Designing a nanobody against an archaeal DUF47 family protein

The target, an archaeal DUF47 family protein or one domain of it, has the sequence MSKAIYWQYNEFIQSRKEKLVKMLISEIIFLKTNIQKVRNQTEIQELKIALDKLEFLLTKLEKVSSDIPETDFDKIIMLIYGIFKVIAEKLEV

The starting nanobody, numbered sequentially along its chain, is EVQLVESGGGLVQAGESLRLSCAASGSVLSDYRVGWYRQPPGKQREGVAAINPFDITTYAESVKGRFAISKANAKNTVYLQMNSLRPEDTAVYYCKVSRGIRDYWGQGTQVTVSS

Backbone model:
């Protein structure tokens, strides 16, 4: 692999990481702000667990480098999507 | 400066469809949570539909199965497809972008559904 190709790949990974981190931080803030509006104690606890998982995935996403396979990067993204899919049913619009 | 412009409202008969558009400048909509809200005559503003940066959608129970939120990132635009419209859907519809703790609102577009 040429140094130019490796550098281009690293730049691509870092650019995607930065965008995803920004997006995830924005949604974590939304969840923290809106969890107070949920009155069902079971749903509140489920949302707190989901929020903890999202914060953990944020730390993993922040540590992503060009040394990891793209499939491992995609796994982090899919876990984030899966968490949001589950909790969307519990959030008011 | 973030600016949101809603369009596509109008007068329709019950059972018909409309598509609302929310076009943005000064912000990349795909990065943030975008929602549609409505204010029926004499009532408080209520949430209708939202899409988050990861493309997860949420709907008010009263519109599930009839309305669909979507986005066109190349146009920096979010849509609300409204099918099977009912007189109770009559409202001013607003687009909102949530950027962290700041909310930005459009000026609204009127939807009137006659029986």
């Amino acid at each position: 692999m040429s140094k130019a190709i490796y550098w281009q790949y690293n730049e691509f990974i870092q650019s995607r990481k930065e965008k995803l981190v920004k997006m995830l931080i924005s949604e974590i803030i939304f969840l923290k702000t809106n969890i107070q509006k949920v009155r069902n104690q079971t749903e509140i606890q489920e949302l707190k667990i989901a929020l903890d998982k999202l914060e953990f995935l944020l730390t993993k996403l922040e540590k992503v480098s060009s040394d990891i396979p793209e499939t491992d990067f995609d796994k982090i993204i899919m876990l984030i999507y899966g968490i949001f899919k589950v909790i969307a049913e519990k959030l008011e619009v | 400066e973030v600016q949101l412009v809603e369009s596509g409202g109008g007068l329709v008969q019950a059972g018909e469809s409309l598509r609302l558009s929310c076009a943005a400048s000064g912000s990349v909509l795909s990065d943030y949570r975008v929602g549609w809200y409505r204010q029926p005559p004499g009532k408080q503003r209520e949430g209708v539909a939202a899409i988050n940066p990861f493309d997860i959608t949420t709907y008010a129970e009263s519109v599930k199965g009839r309305f669909a939120i979507s986005k066109a990132n190349a146009k920096n635009t979010v849509y609300l497809q409204m099918n099977s419209l009912r007189p109770e859907d009559t409202a001013v519809y607003y687009c909102k972008v949530s950027r962290g703790i700041r909310d930005y609102w459009g000026q609204g577009t009127q939807v009137t559904v006659s029986s």

The site is mostly helical. The nanobody's CDR1 loop meets the target between Lys19 and Phe30, while CDR2 reaches from Met23 and Glu27 across to Phe84 and Val93. All structures and outcomes here are computed, and none has been tested experimentally. Each variant is built from the incumbent, the best design so far, and compared with it.

The first variant changes arginine 33 to methionine. This CDR1 arginine forms a salt bridge with target Glu27 and rests against Phe30. The predicted loss is large, and no reliable binding pose emerges. Methionine is long but uncharged, so the missing salt bridge probably contributes.

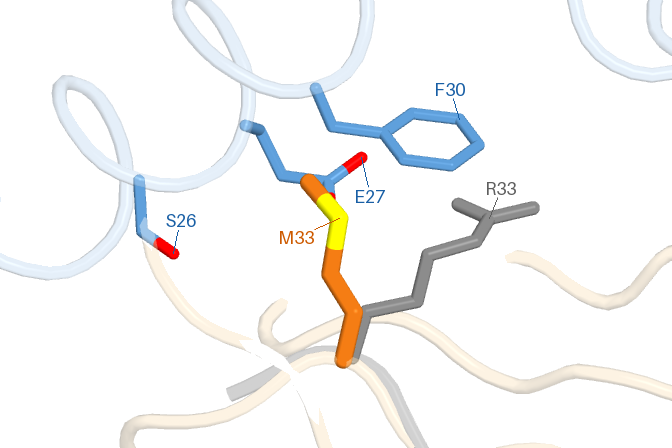
Arginine 33 to methionine, overlaid on the earlier pose near Glu27 and Phe30, with the old side chain gray, the new one orange and target residues blue. The close-ups each come from a single predicted structure, whose polar contacts are dashed; the text goes by what most predictions agree on, which may be fewer bonds.

Next come tyrosine 32 to arginine and asparagine 52 to serine. The tyrosine lies against target Ser26, and the asparagine, in CDR2, hydrogen bonds to Glu27. The pair is expected to hurt badly. Arg32 finds no stable partner, Ser52 only grazes Glu27, and binder Asp31 loses its salt bridge to target Lys19. Either change could be responsible.

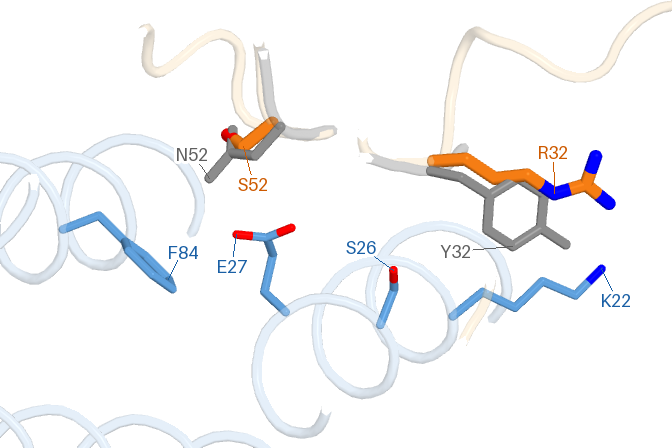
Tyrosine 32 to arginine and asparagine 52 to serine, with target Lys22, Ser26 and Glu27.

In CDR2, a variant combines phenylalanine 54 to tyrosine with isoleucine 56 to phenylalanine. Phe54 sits among target Met23, Leu24, Ile80, Tyr81 and Phe84, while Ile56 covers Phe84 and Lys85. A large loss is predicted, with no dependable pose. Both replacements are bulkier and may crowd this hydrophobic patch.

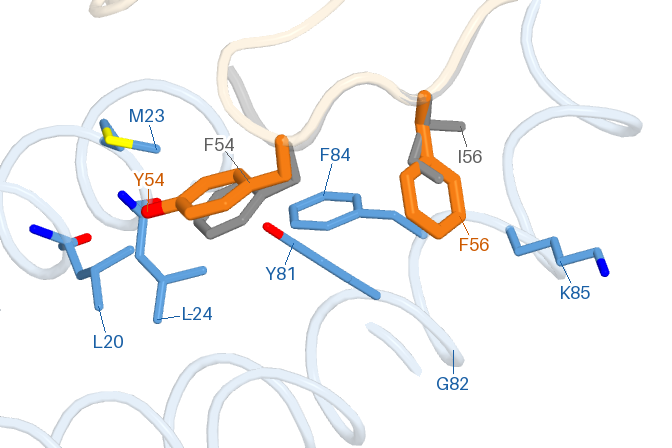
Phenylalanine 54 to tyrosine and isoleucine 56 to phenylalanine, overlaid on the earlier pose near target Met23, Tyr81 and Phe84.

Asparagine 52 to threonine alters the partner of target Glu27, and serine 98 to tyrosine enlarges a CDR3 residue that brushes Ser26. Together they bring a large predicted loss. Thr52 touches Glu27 without a hydrogen bond, Tyr98 reaches Phe30, and binder Thr58 shifts from target Val93 to Ala88. These contacts do not clearly explain the drop.

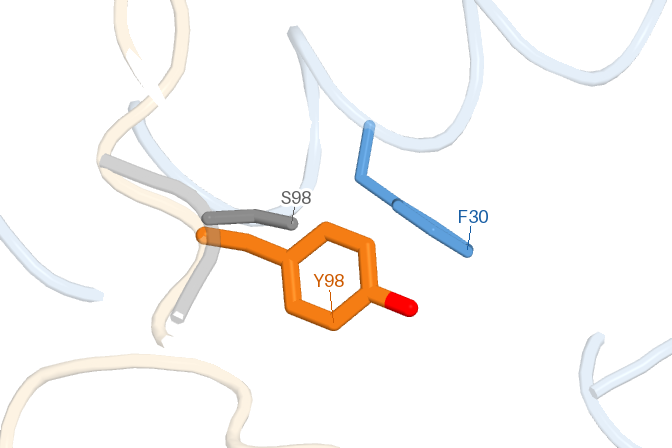
Serine 98 to tyrosine, with target Phe30.

Farther along CDR3 come glycine 100 to tyrosine and isoleucine 101 to tyrosine. Both original residues skim target Ile29, and the glycine also skims Ser26. The result is a predicted gain, and this variant becomes the incumbent. Tyr100 lies across target Ile25, Ser26 and Ile29, and Tyr101 settles on Ile29. Better coverage of the helix may be the reason, though neither change can be credited alone.

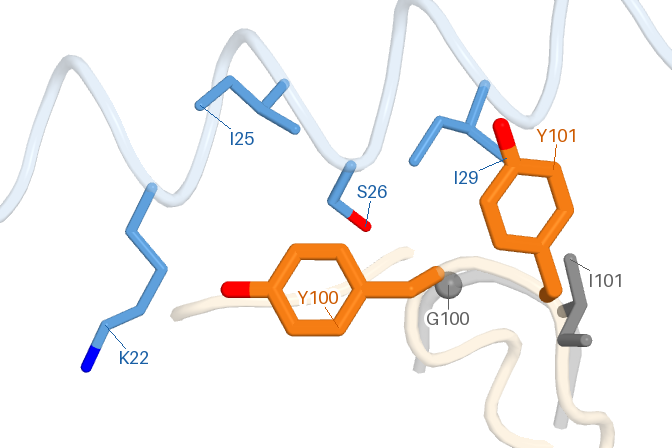
Glycine 100 to tyrosine and isoleucine 101 to tyrosine, with target Ile25, Ser26 and Ile29.

The next variant makes phenylalanine 54 to leucine and isoleucine 56 to valine, shrinking the residues that flank target Phe84. This is expected to hurt considerably. Both stay on the patch, but Leu54 misses target Leu24 and Glu27, binder Asn52 leaves Glu27, and binder Glu61 nears the similarly charged target Glu92. The smaller side chains may seat the loop differently.

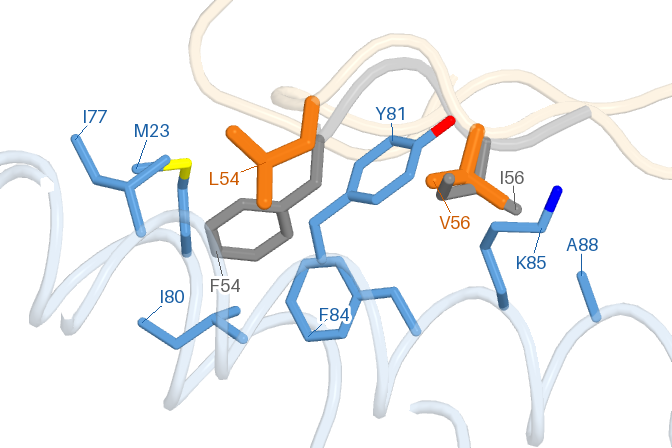
Phenylalanine 54 to leucine and isoleucine 56 to valine, with target Met23, Tyr81, Phe84 and Lys85.

Phenylalanine 54 to methionine is tried alone, replacing a ring that now touches target Met23, Leu24, Glu27, Ile80 and Phe84. The predicted loss is large. Met54 reaches much the same patch, but the binder loses its salt bridge to Lys19 and its hydrogen bond to Glu27. Hydrophobicity seems insufficient here, and the flat, rigid ring probably matters.

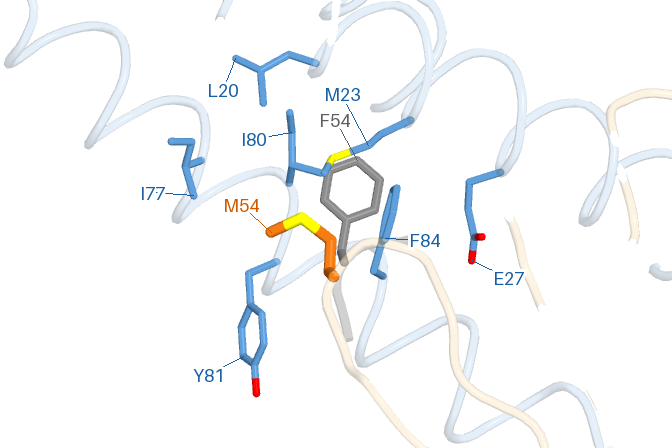
Phenylalanine 54 to methionine, with target Met23, Ile80, Tyr81 and Phe84.

Alanine 50 to arginine is paired with tyrosine 100 to tryptophan. The alanine, in CDR2, grazes target Val93, and the tyrosine covers Ile25, Ser26 and Ile29. A large predicted loss follows, and the pose becomes uncertain. Either larger side chain might be hard to accommodate.

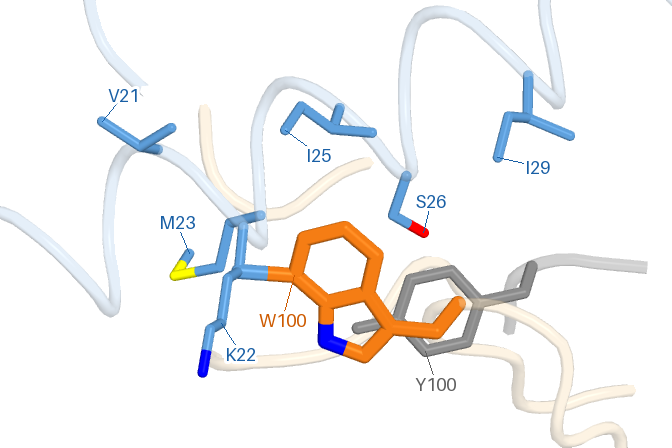
Tyrosine 100 to tryptophan, with target Ile25, Ser26 and Ile29.

Another variant joins asparagine 52 to leucine with arginine 99 to glutamate. The asparagine hydrogen bonds to target Glu27, whereas the CDR3 arginine has no lasting contact. The pair is expected to help, and both changes enter the incumbent. Leu52 and neighbouring Pro53 meet target Phe84, Phe54 reaches Ile77, and Thr58 hydrogen bonds to the backbone of Ala88. Glu99 merely brushes Ser26. Better hydrophobic packing is a plausible cause, though the changes are not separated. Since the bond to Glu27 is gone here too, its absence alone cannot explain the serine and threonine variants.

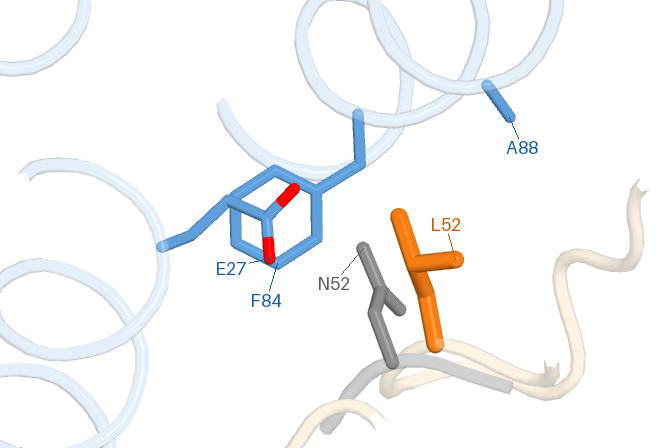
Asparagine 52 to leucine, with target Glu27, Phe84 and Ala88.

Phenylalanine 54 to leucine now accompanies tyrosine 101 to leucine. Phe54 contacts target Met23, Ile77, Ile80, Tyr81 and Phe84, and Tyr101 contacts Ile29. The outcome is a predicted loss. Leu101 keeps Ile29, but Leu54 loses Phe84, which again suggests a preference for phenylalanine at 54.

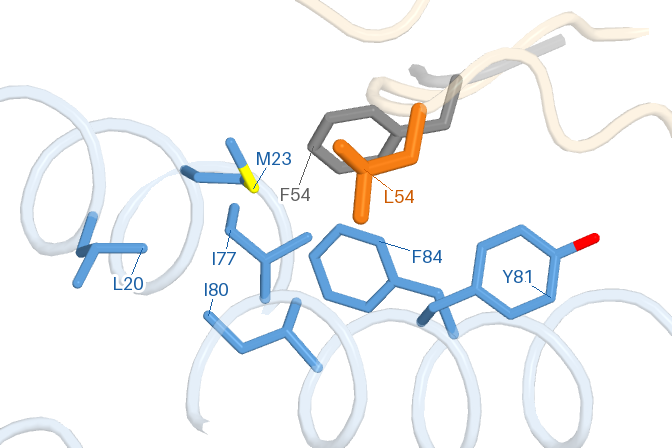
Phenylalanine 54 to leucine, with target Met23, Ile77, Ile80, Tyr81 and Phe84.

Alanine 50 to arginine, beside target Val93, is next combined with tyrosine 100 to leucine. Tyr100 now lies on target Lys22 and Ile25, its backbone hydrogen bonding to Ser26. The combination is expected to hurt greatly. Arg50 forms a salt bridge with target Glu92 and Leu100 stays on the helix, but Leu52 leaves Phe84 and Thr58 loses its bond to Ala88. Arg50, common to two large losses, may displace CDR2, although it is never tested alone.

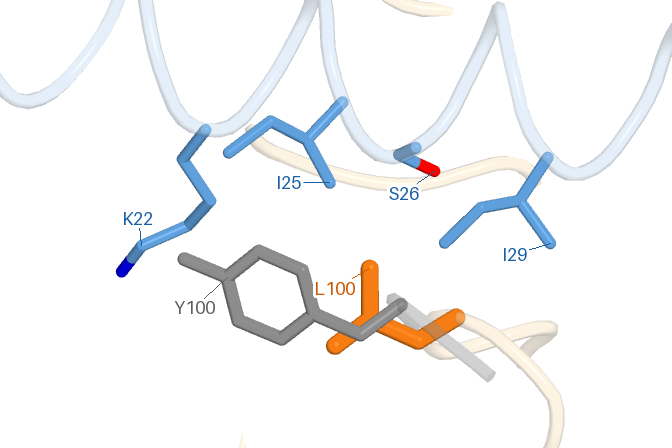
Tyrosine 100 to leucine, with target Lys22, Ile25, Ser26 and Ile29.

In CDR1, aspartate 31 to leucine replaces a residue that forms a salt bridge with target Lys19. A gain is predicted, and Leu31 joins the incumbent. It rests on target Lys19 and Met23, while binder Tyr32 gains Lys22. Lysine has a hydrocarbon stem, and packing against that stem and the methionine is probably worth more than an exposed charge pair.

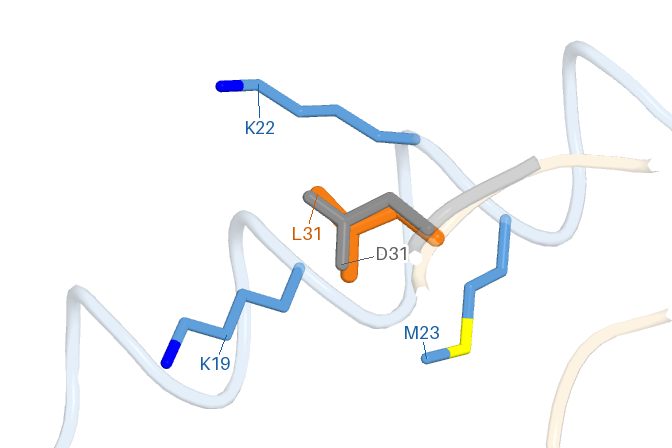
Aspartate 31 to leucine, with target Lys19, Lys22 and Met23.

Tyrosine 100 to aspartate and tyrosine 101 to threonine remove the rings lying on target Lys22, Ile25 and Ile29. The prediction is essentially unchanged, so the incumbent stays. Asp100 keeps the backbone hydrogen bond to Ser26, and Thr101 still touches Ile29. The rings appear dispensable at this stage, so aromatic packing may not be the whole story behind their earlier gain.

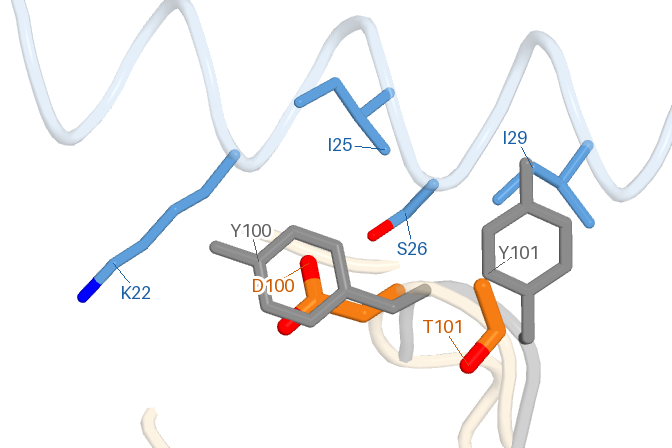
Tyrosine 100 to aspartate and tyrosine 101 to threonine, with target Lys22, Ile25, Ser26 and Ile29.

Arginine 33 to lysine keeps the positive charge facing target Glu27 and Phe30. It gives a large predicted loss. Lys33 retains both partners and also pairs with Glu92, while Leu52 loses Phe84 and Thr58 loses its bond to Ala88. Charge alone is apparently not enough, and arginine's broad, flat tip may set the geometry.

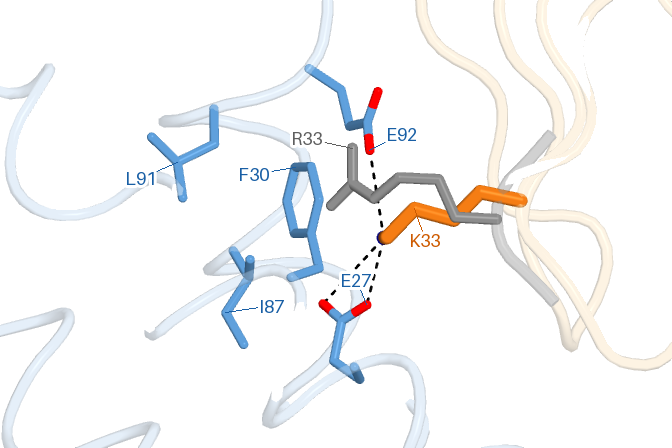
Arginine 33 to lysine, with target Glu27, Phe30 and Glu92.

Arginine 33 to methionine and phenylalanine 54 to tyrosine together alter the partner of target Glu27 and the ring between Met23 and Phe84. The predicted loss is severe, and no trustworthy pose is found. Met33 alone had a similar effect, so this says little about Tyr54.

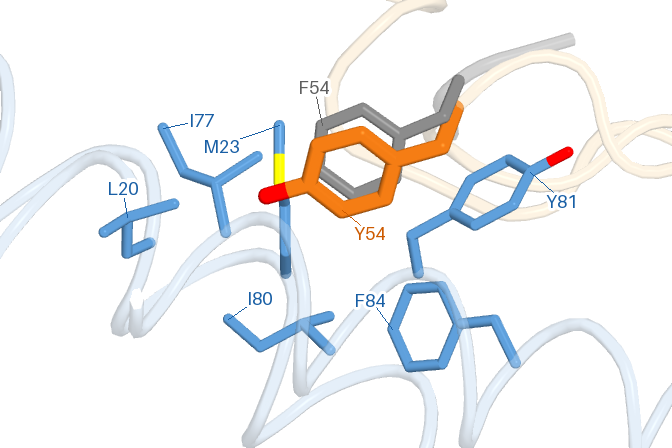
Phenylalanine 54 to tyrosine, overlaid on the earlier pose near target Met23, Ile80, Tyr81 and Phe84.

Tyrosine 59 to aspartate changes a CDR2 residue that hardly touches target Val93. It is expected to make little difference and is not kept. Asp59 only skims target Glu92 and Val93, consistent with a peripheral position.

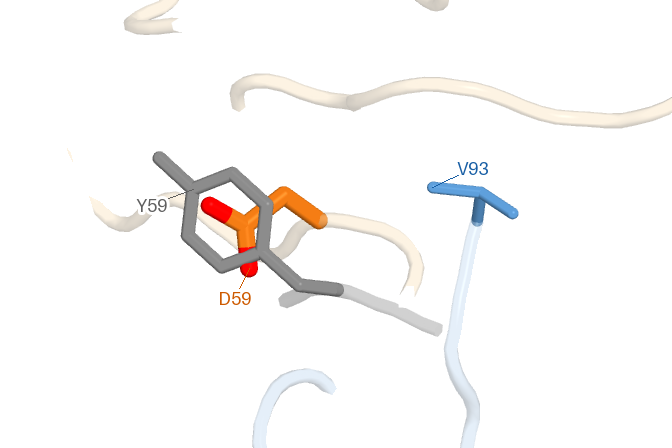
Tyrosine 59 to aspartate, with target Val93.

Isoleucine 56 to glutamate puts a charge in place of a side chain resting on target Tyr81, Phe84 and Lys85. The predicted effect is about neutral, and Ile56 stays. Glu56 preserves those contacts and hydrogen bonds to Tyr81, perhaps offsetting its greater polarity, while binder Tyr32 and Tyr100 lose Lys22.

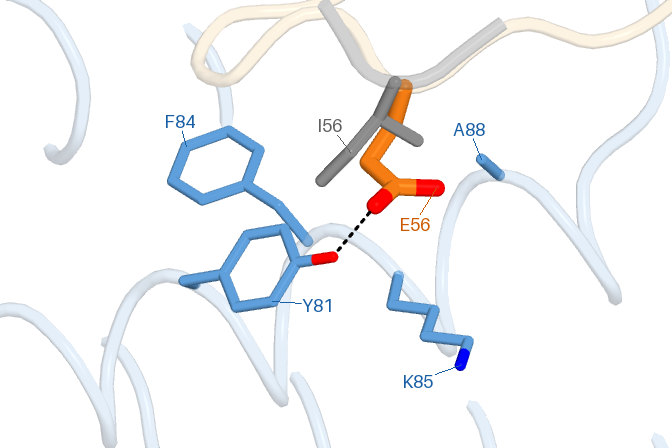
Isoleucine 56 to glutamate, with target Tyr81, Phe84 and Lys85.

The best design overall carries Leu31, Leu52, Glu99, Tyr100 and Tyr101. It shows a large predicted gain over the start and has a confidently modelled interface. Its sequence is EVQLVESGGGLVQAGESLRLSCAASGSVLSLYRVGWYRQPPGKQREGVAAILPFDITTYAESVKGRFAISKANAKNTVYLQMNSLRPEDTAVYYCKVSEYYRDYWGQGTQVTVSS

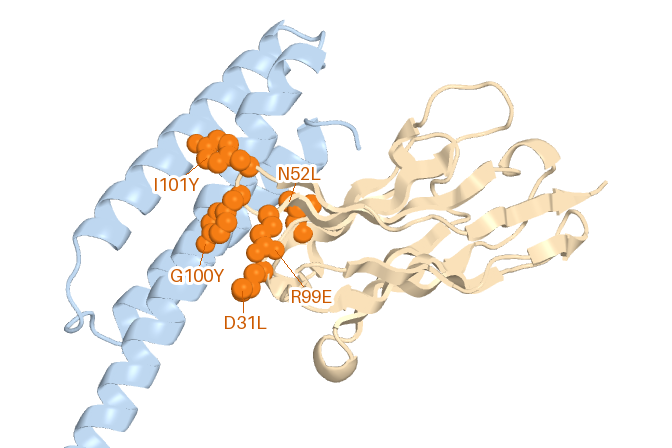
The final complex, with the target pale blue, the binder pale orange and side chains that differ from the start as orange spheres.

For this target, the predictions favor a binder built around Arg33, which pairs with target Glu27 beside Phe30, and Phe54, which occupies the patch of target Met23, Ile77, Ile80, Tyr81 and Phe84. They favor leucine at binder position 31, against target Lys19 and Met23. Leucine at 52, against Phe84, also looks suitable, with the caveat that it arrives together with Glu99. Both gains keep or create the hydrogen bond from Thr58 to the target's Ala88 backbone. Binder positions 100 and 101 line the helix around target Ser26 and Ile29 and accept either tyrosines or an aspartate and threonine pair, while 56 and 59 each tolerate an acidic residue. The predictions argue against replacing Arg33, even with lysine, against replacing Phe54 and, less certainly, against arginine at 50. New salt bridges to target Glu92 are best treated with suspicion, since they coincide with poorer CDR2 packing and large predicted losses.